# Reading substitutions in a minibinder for a gamma-glutamylcyclotransferase family protein

The target is a gamma-glutamylcyclotransferase family protein from an Acidobacteriota bacterium. Its site spans an N-terminal helix and nearby loops, helices and strands, mixing hydrophobic and charged side chains.

Target sequence: MNSEPDNSELRLSLVAGLTPLSVPACHSSLLFVYGTLRRGGERYSLLERLGAAYVGKGSVAGELYDLGAYPGALKSRSKSARVVGEVYHLPDTTQALRSLDEYEGVFDSSAASLYAREITQVTLENGERLDAWIYWLSRAPQRVRRIESGDYARR

Starting 90-residue binder: NKDREIRKQAKKNFKKVVKLMNKEQKKLLEKIAKDFIKEIKASSPSEYEEIFEYYYFELLRLIRDVARNIFDAKDIREIAIYYADVLLNQ

Structure prediction before any mutation:
């Protein structure tokens, strides 16, 4: 019959799961931000509207990339690759994450989403380790500059 | 139908995105498009989904860079899907 895939089916595969992801049963109330959501960043007002409270500055294992008007972090197994950021407490965590997922374009399918939301271990400047939500790039980006400092403020 | 209207709107929005691109962004768009078309032509249909997803992601990232202050995440996704589909079909 038809030997080539229907292009409509390829688009449907990408748009499947338009519903925002549910928050997992094992939750953290903490969010690690490393880009435009940081204090002084273009989109910090979103954290303010969510009632977020600053906890501390820290880092995660990852690589930071300059995507133009915004950054993206790719998780890394290398402990020497660090992404610098800030941890915030989300007082209504489920609702805050729903709003953040909508803003970041996180959908059921990671193939259709620019970012994927996961729990990661953050190391604060005082050495304390916390579990916090982070938005990772869902795929390794191409044709972009790595921010070698790992710090979007020093890009 | 709804699908047809979504595609019409995405086409209009894509044209607006392209008009907002600077020279470097237009050059990147052309490079992505050229590489996508070349890879599809060199591949079997069984590989098309993986290739489509790869280049769709590159388009999504670029379109967001251009238009995140104009369009929300859903609209940006629809624009990227629209153009990736155009490139798949030439």
């Amino acid at each position: 019959m038809n030997s080539e895939p229907d292009n409509s089916e390829l688009r449907l595969s990408l748009v499947a799961g338009l519903t925002p992801l549910s928050v997992p049963a094992c939750h953290s109330s903490l969010l690690f931000v490393y880009g435009t959501l940081r204090r002084g960043g273009e989109r910090y007002s979103l954290l303010e509207r969510l009632g977020a409270a600053y906890v501390g500055k820290g880092s995660v294992a990852g690589e930071l990339y300059d995507l133009g008007a915004y950054p993206g972090a790719l998780k890394s197994r290398s402990k020497s690759a660090r992404v610098v950021g800030e941890v915030y407490h989300l007082p209504d965590t489920t609702q805050a994450l729903r709003s953040l997922d909508e803003y970041e374009g996180v959908f059921d399918s990671s193939a259709a989403s620019l970012y994927a939301r996961e729990i990661t271990q953050v190391t604060l400047e005082n050495g304390e380790r916390l579990d916090a939500w982070i938005y990772w790039l869902s795929r390794a980006p191409q044709r972009v500059r790595r921010i070698e400092s790992g710090d979007y403020a020093r890009r | 139908n709804k699908d047809r209207e979504i595609r019409k709107q995405a086409k209009k929005n894509f044209k607006k995105v392209v008009k907002l691109m600077n020279k470097e962004q237009k050059k990147l768009l052309e490079k992505i498009a050229k590489d996508f078309i070349k890879e599809i032509k060199a591949s079997s249909p069984s590989e098309y989904e993986e290739i489509f997803e790869y280049y769709y992601f590159e388009l999504l990232r670029l379109i967001r860079d251009v238009a995140r202050n104009i369009f929300d995440a859903k609209d940006i996704r629809e624009i990227a899907i629209y153009y990736a589909d155009v490139l798949l079909n030439q």

All structures and changes in binding described here are computed predictions, not laboratory observations. Each design makes substitutions in the parent sequence, meaning the best binder so far.

## E53→D + A73→D + R77→E

In binder helix 3, E53 forms a salt bridge with target R139. In helix 4, A73 grazes target residues E102 to G105, and R77 rests on target L18 and A112. What follows from shortening one acid and adding two?

Result: Predicted affinity is far lower, with no reliable binding pose. D73 may be repelled by the target's glutamates, but the three effects cannot be separated.

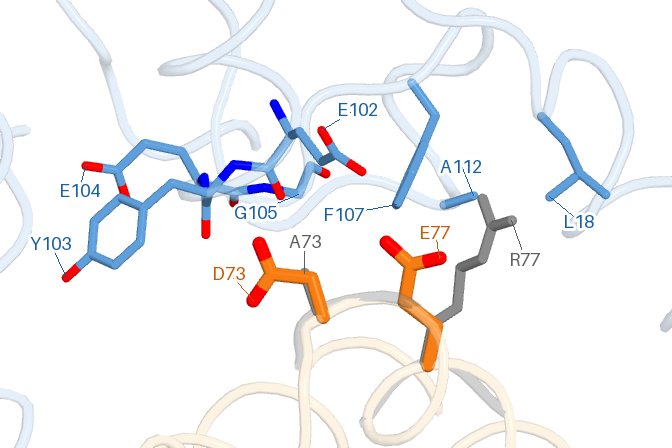
R77→E and A73→D overlaid on the parent pose, with old side chains gray, new ones orange, and target residues, including L18, E104 and A112, blue. Here and below, any dashes link polar atoms that lie close in one sampled model; the discussion ignores those that don't recur across predictions.

## F57→A + R64→G + E78→N

In helix 3, F57 lies against target L114 and R139, while R64 touches target Y70 and pairs with E104. E78, in helix 4, has no lasting contact. How do smaller side chains fare?

Result: They are expected to reduce affinity sharply, and no dependable complex emerges. Lost packing, a lost salt bridge and glycine's flexibility could all contribute.

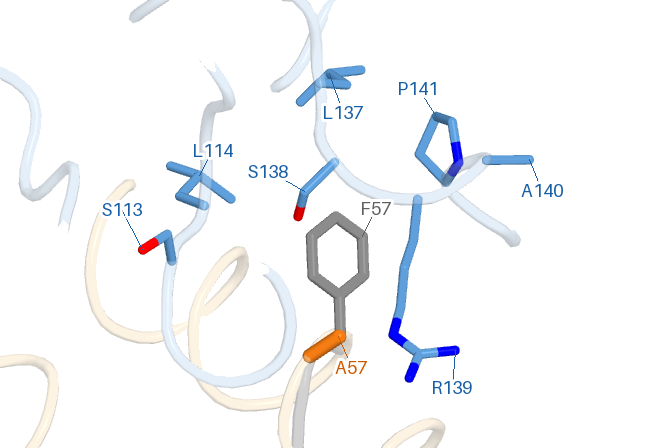
F57→A overlaid on the parent pose near target L114, R139 and P141.

## E49→F

E49, in helix 3, leans on target L10. What does an aromatic ring do beside that leucine?

Result: Predicted affinity is much lower, and the binder's placement is uncertain. The rigid ring may fit poorly where a flexible chain sits comfortably, despite the hydrophobic neighbor.

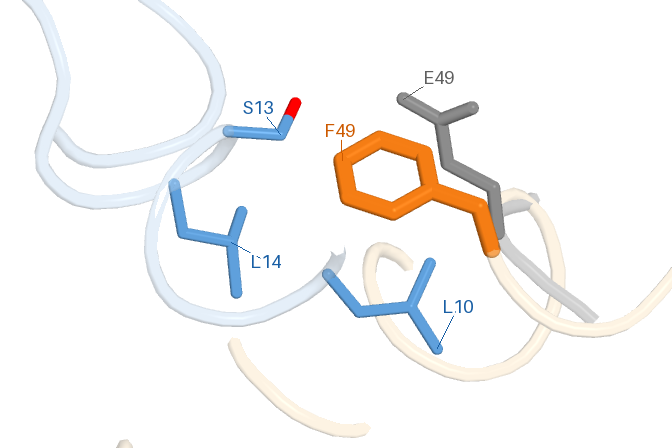
E49→F overlaid on the parent pose beside target L10, S13 and L14.

## E58→K

E58, in helix 3, touches target Q142 and hydrogen-bonds to its backbone. What happens when its charge is reversed?

Result: Lysine is expected to reduce affinity greatly, leaving no credible pose. It cannot accept a hydrogen bond as glutamate does, and target R143 may repel it.

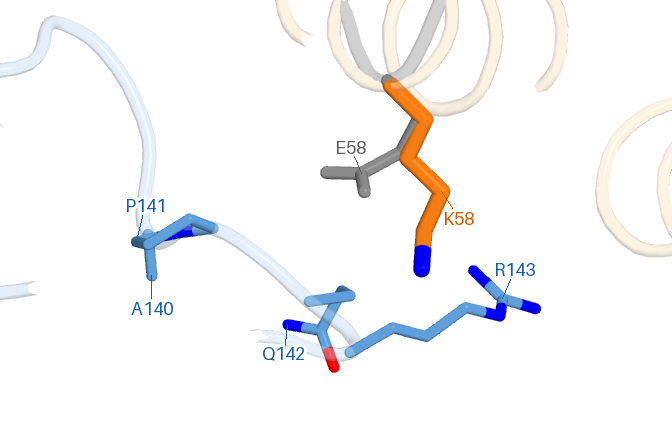
E58→K overlaid on the parent pose beside target Q142 and R143.

## F52→E + Y54→T + N69→Y

In helix 3, F52 contacts target L14 and Y54 contacts target Q142. The binder's loop residue N69 hydrogen-bonds to target E42 and R43. What if the helix gives up rings and the loop receives one?

Result: Predicted affinity is far lower, without a settled pose. Putting a charge against target L14 is one plausible cause, though it is not tested alone.

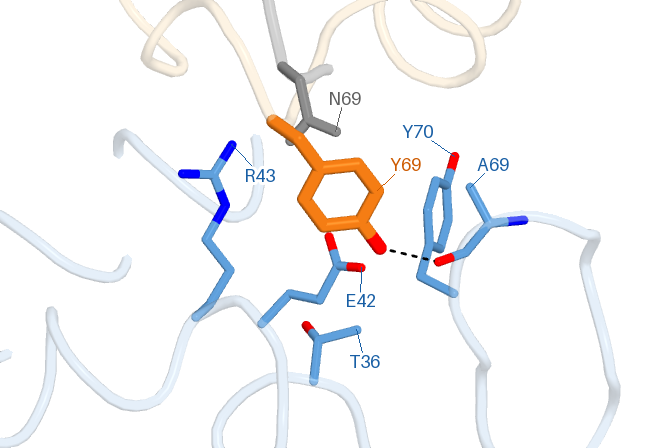
N69→Y with target E42, R43 and Y70.

## Y56→A

Y56, in helix 3, sits against target L14 and A112 and hydrogen-bonds to the latter's backbone. How does alanine compare?

Result: This substitution alone is expected to reduce affinity severely, and no trustworthy pose remains. Alanine probably supplies too little packing, and it lacks the hydrogen-bonding hydroxyl.

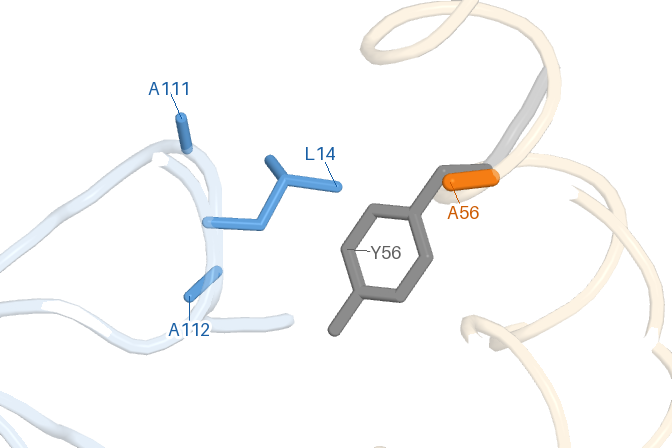
Y56→A overlaid on the parent pose near target L14, A111 and A112.

## N69→D

From the binder's loop, N69 hydrogen-bonds to target E42 and R43. What does an acid of similar size do?

Result: Predicted affinity is about the same, so the parent sequence stays. D69 forms a salt bridge with target R43, which may simply offset the hydrogen bonds it replaces.

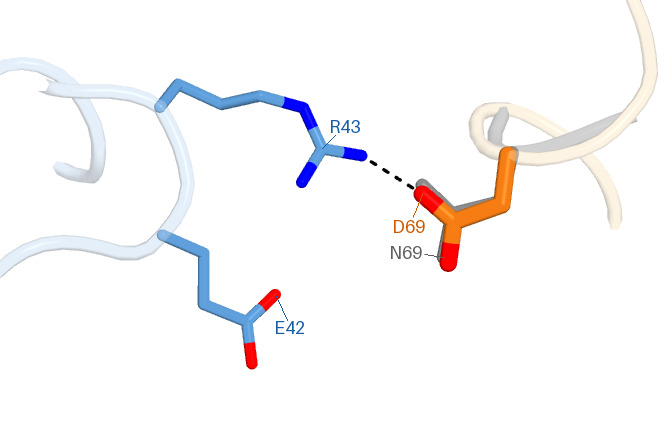
N69→D beside target E42 and R43.

## E53→Q + R61→K + R68→G

E53 pairs with target R139. R61, also in helix 3, touches target L67 and V144 and hydrogen-bonds to target Y70 and Q142. Loop residue R68 pairs with target E42 and contacts target Y70 and Y103, close to the like-charged R43. What comes of altering this network?

Result: Predicted affinity is much lower, and the pose is unresolved. Losing salt bridges and arginine's hydrogen bonds is a likely cause, with no single substitution implicated.

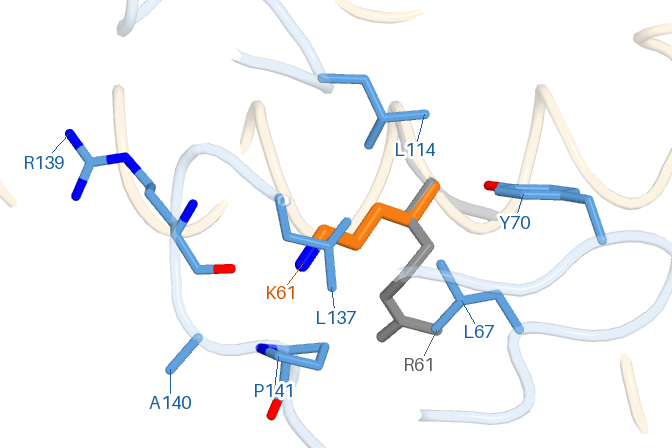
R61→K overlaid on the parent pose among target L67, Y70 and P141.

## E49→K + Y54→K + E78→Y

In helix 3, E49 touches target L10 and Y54 touches target Q142, while helix 4's E78 has no regular partner. How do two lysines and a tyrosine fare?

Result: They are expected to enhance affinity greatly, and this design becomes the parent sequence. K49 keeps the contact with target L10, K54 only brushes target R139, and Y78 settles on target V15 and L18. Binder E50 gains a salt bridge to target R139, and binder F52 and E58 reach target L10 and R143, respectively. Hydrogen bonds from R61 to target Q142 and from N69 to target E42 disappear.

Tyrosine plausibly covers a hydrophobic patch, while lysine at 49 retains the flexibility that phenylalanine lacks. The credit belongs to the set as a whole.

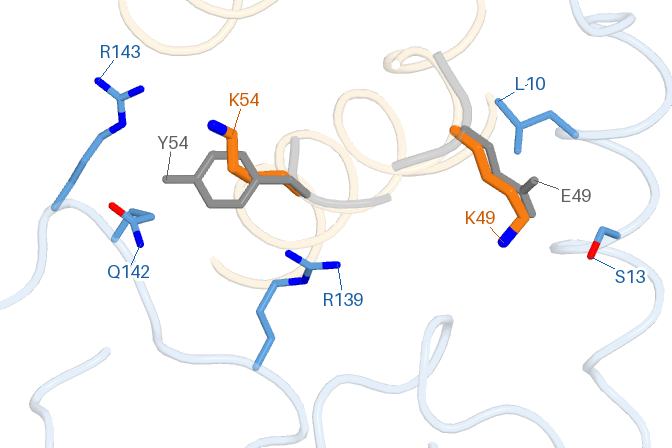
E49→K and Y54→K with target L10, R139 and Q142.

## K74→E + R77→S + L88→M

Along helix 4, K74 touches target F107 and L88 touches target N7. R77 lies against target L18, F107 and A112 and hydrogen-bonds to G17, A112 and S113. What does remodeling this face do?

Result: Predicted affinity is far lower, with no convincing pose. The charge reversal at 74 may be unfavorable near the target's acidic stretch, but the contacts do not settle the cause.

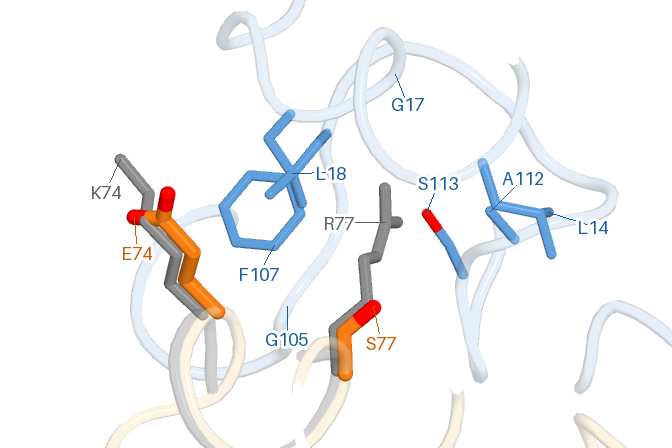
R77→S and K74→E overlaid on the parent pose near target L18, F107 and A112.

## E58→D

E58 now rests on target Q142 and R143, forming a salt bridge with the latter. What if the same charge sits on a shorter chain?

Result: Aspartate is expected to reduce affinity. D58 keeps the salt bridge and hydrogen-bonds to target Q142, which binder K54 now also touches. Packing against target R143 is lost, suggesting that reach matters as well as charge.

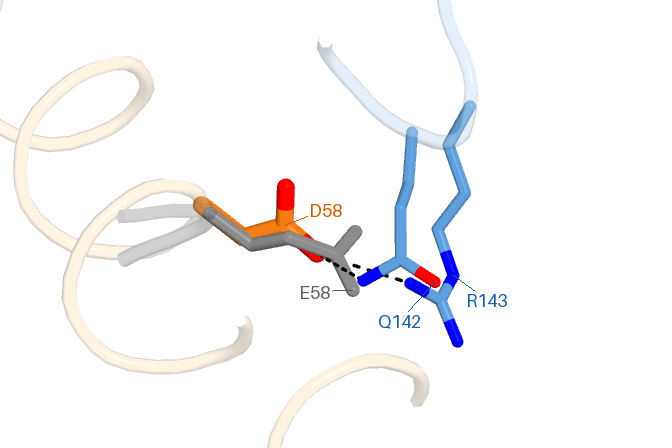
E58→D beside target Q142 and R143.

## E53→W + R64→Y + N69→W

E53 pairs with target R139, R64 engages target Y70 and E104, and N69 hydrogen-bonds to target R43. How do aromatics serve at these helix 3 and loop positions?

Result: Predicted affinity is much lower, and the binder has no clear placement. The rings cannot form salt bridges and may also crowd the interface.

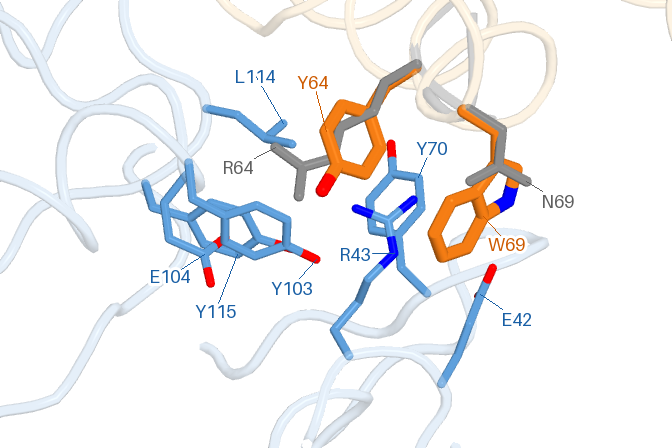
R64→Y and N69→W overlaid on the parent pose near target R43, Y70 and E104.

## F52→V + F57→D + L60→P

Along helix 3, F52 covers target L10 and L14, F57 meets target L114 and R139, and L60 also touches target L114. What happens with valine, aspartate and proline?

Result: The combination is expected to reduce affinity sharply, and no reliable pose is found. Hydrophobic packing probably shrinks, and proline may distort the helix.

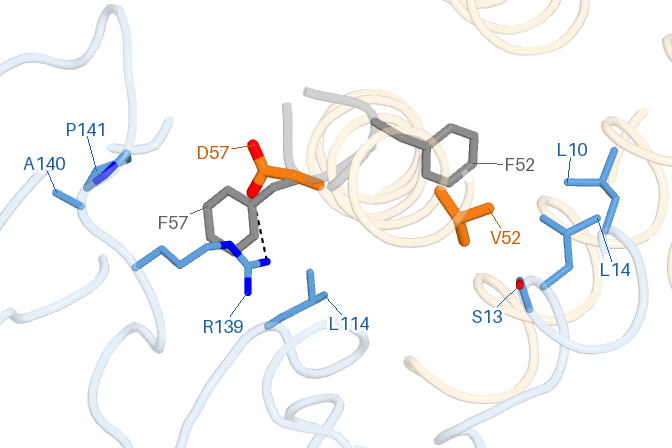
F57→D and F52→V with target L10, L14, L114 and R139.

## N69→E

In the parent sequence, N69 hydrogen-bonds to target R43. What does a longer, acidic side chain bring to this loop?

Result: Predicted affinity is lower. E69 forms a salt bridge with target R43 but also approaches target E42, so repulsion may explain why it differs from the shorter aspartate. Elsewhere, binder E58 loses target R143, while binder E58 and R61 regain hydrogen bonds to the target's Q142 backbone.

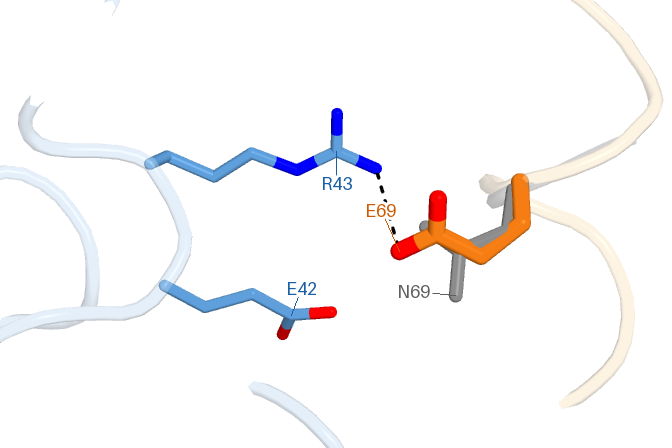
N69→E beside target E42 and R43.

## Y56→F + F57→Q + Y78→F

Y56 touches target A112 and hydrogen-bonds to its backbone, F57 meets target L114 and R139, and Y78 covers target V15 and L18. What if both tyrosines become phenylalanine and position 57 turns polar?

Result: Predicted affinity is far lower, with the pose in doubt. Losing the Y56 hydroxyl or the F57 ring could be responsible, though neither change is isolated.

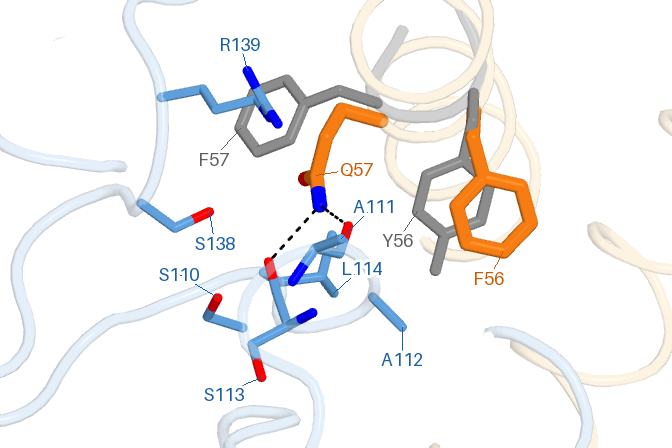
F57→Q and Y56→F with target A112, L114 and R139.

## R77→A

From helix 4, R77 contacts target L18, F107 and A112, with hydrogen bonds to target S113 and the G17 and A112 backbones. How does a methyl group compare?

Result: Alanine is expected to enhance affinity, and this design becomes the parent sequence. A77 keeps only the contact with target L18. Binder F52, E53 and F57 gain contacts with target R11, A111 and P141, respectively, although E58 loses target R143 and R61 loses a hydrogen bond to target L67.

A small, helix-favoring residue may let the surfaces settle together without the cost of burying a charge. This also suggests that losing arginine does not by itself explain the earlier designs containing R77→E or R77→S.

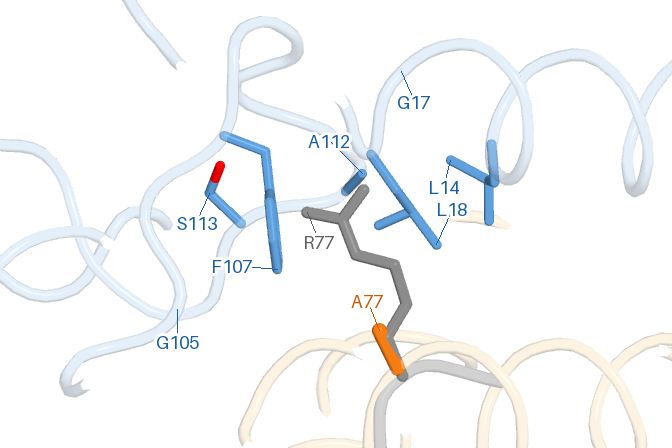
R77→A among target L18, F107, A112 and S113.

## Y55→E + F57→D + N89→S

In helix 3, Y55 skims target Q142 and F57 lies against target L114, R139 and P141. In helix 4, N89 hydrogen-bonds to target N7. What do two acids and a serine do?

Result: Predicted affinity is lower, so the parent sequence stays. E55 and S89 make no persistent contacts. D57 forms a salt bridge with target R139, but binder E50 loses its own. The new pairing probably does not repay the lost ring packing, though the other substitutions may contribute.

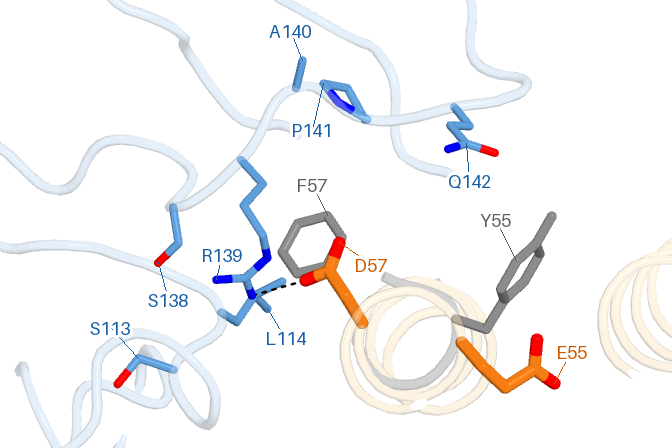
F57→D and Y55→E with target L114, R139, P141 and Q142.

## E49→K + Y54→K + R77→A + E78→Y

The best design overall carries these four substitutions, and its predicted affinity is far higher than that of the starting binder.

Final sequence: NKDREIRKQAKKNFKKVVKLMNKEQKKLLEKIAKDFIKEIKASSPSEYKEIFEKYYFELLRLIRDVARNIFDAKDIAYIAIYYADVLLNQ

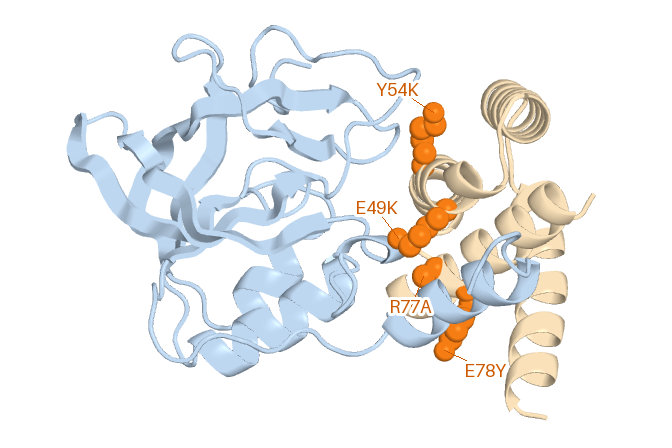
The final complex, with the target pale blue, the binder pale orange and the substituted side chains as orange spheres.

## What this target wants from a binder

The predictions favor a hydrophobic face on binder helix 3, with F52, Y56, F57 and L60 covering target L10, L14, A112 and L114. The evidence is clearest for Y56, which offers both a ring and a hydrogen bond. Around that face, they favor glutamate at 58 beside target Q142, acids at 50 and 53 near target R139, and arginines at 61, 64 and 68 toward target Q142, E104 and E42. Among these charged positions, only 58 is tested alone.

On helix 4, the predictions prefer alanine to arginine at 77, beside target L18. Tyrosine at 78 and lysines at 49 and 54 are favored as a group.

They disfavor phenylalanine at 49, alanine at 56, a shortened or reversed charge at 58, and glutamate at 69. Every design that replaces F57 also has lower predicted affinity, always alongside other substitutions. A new salt bridge is no guarantee of higher predicted affinity, so weigh it against nearby like charges and the packing it displaces.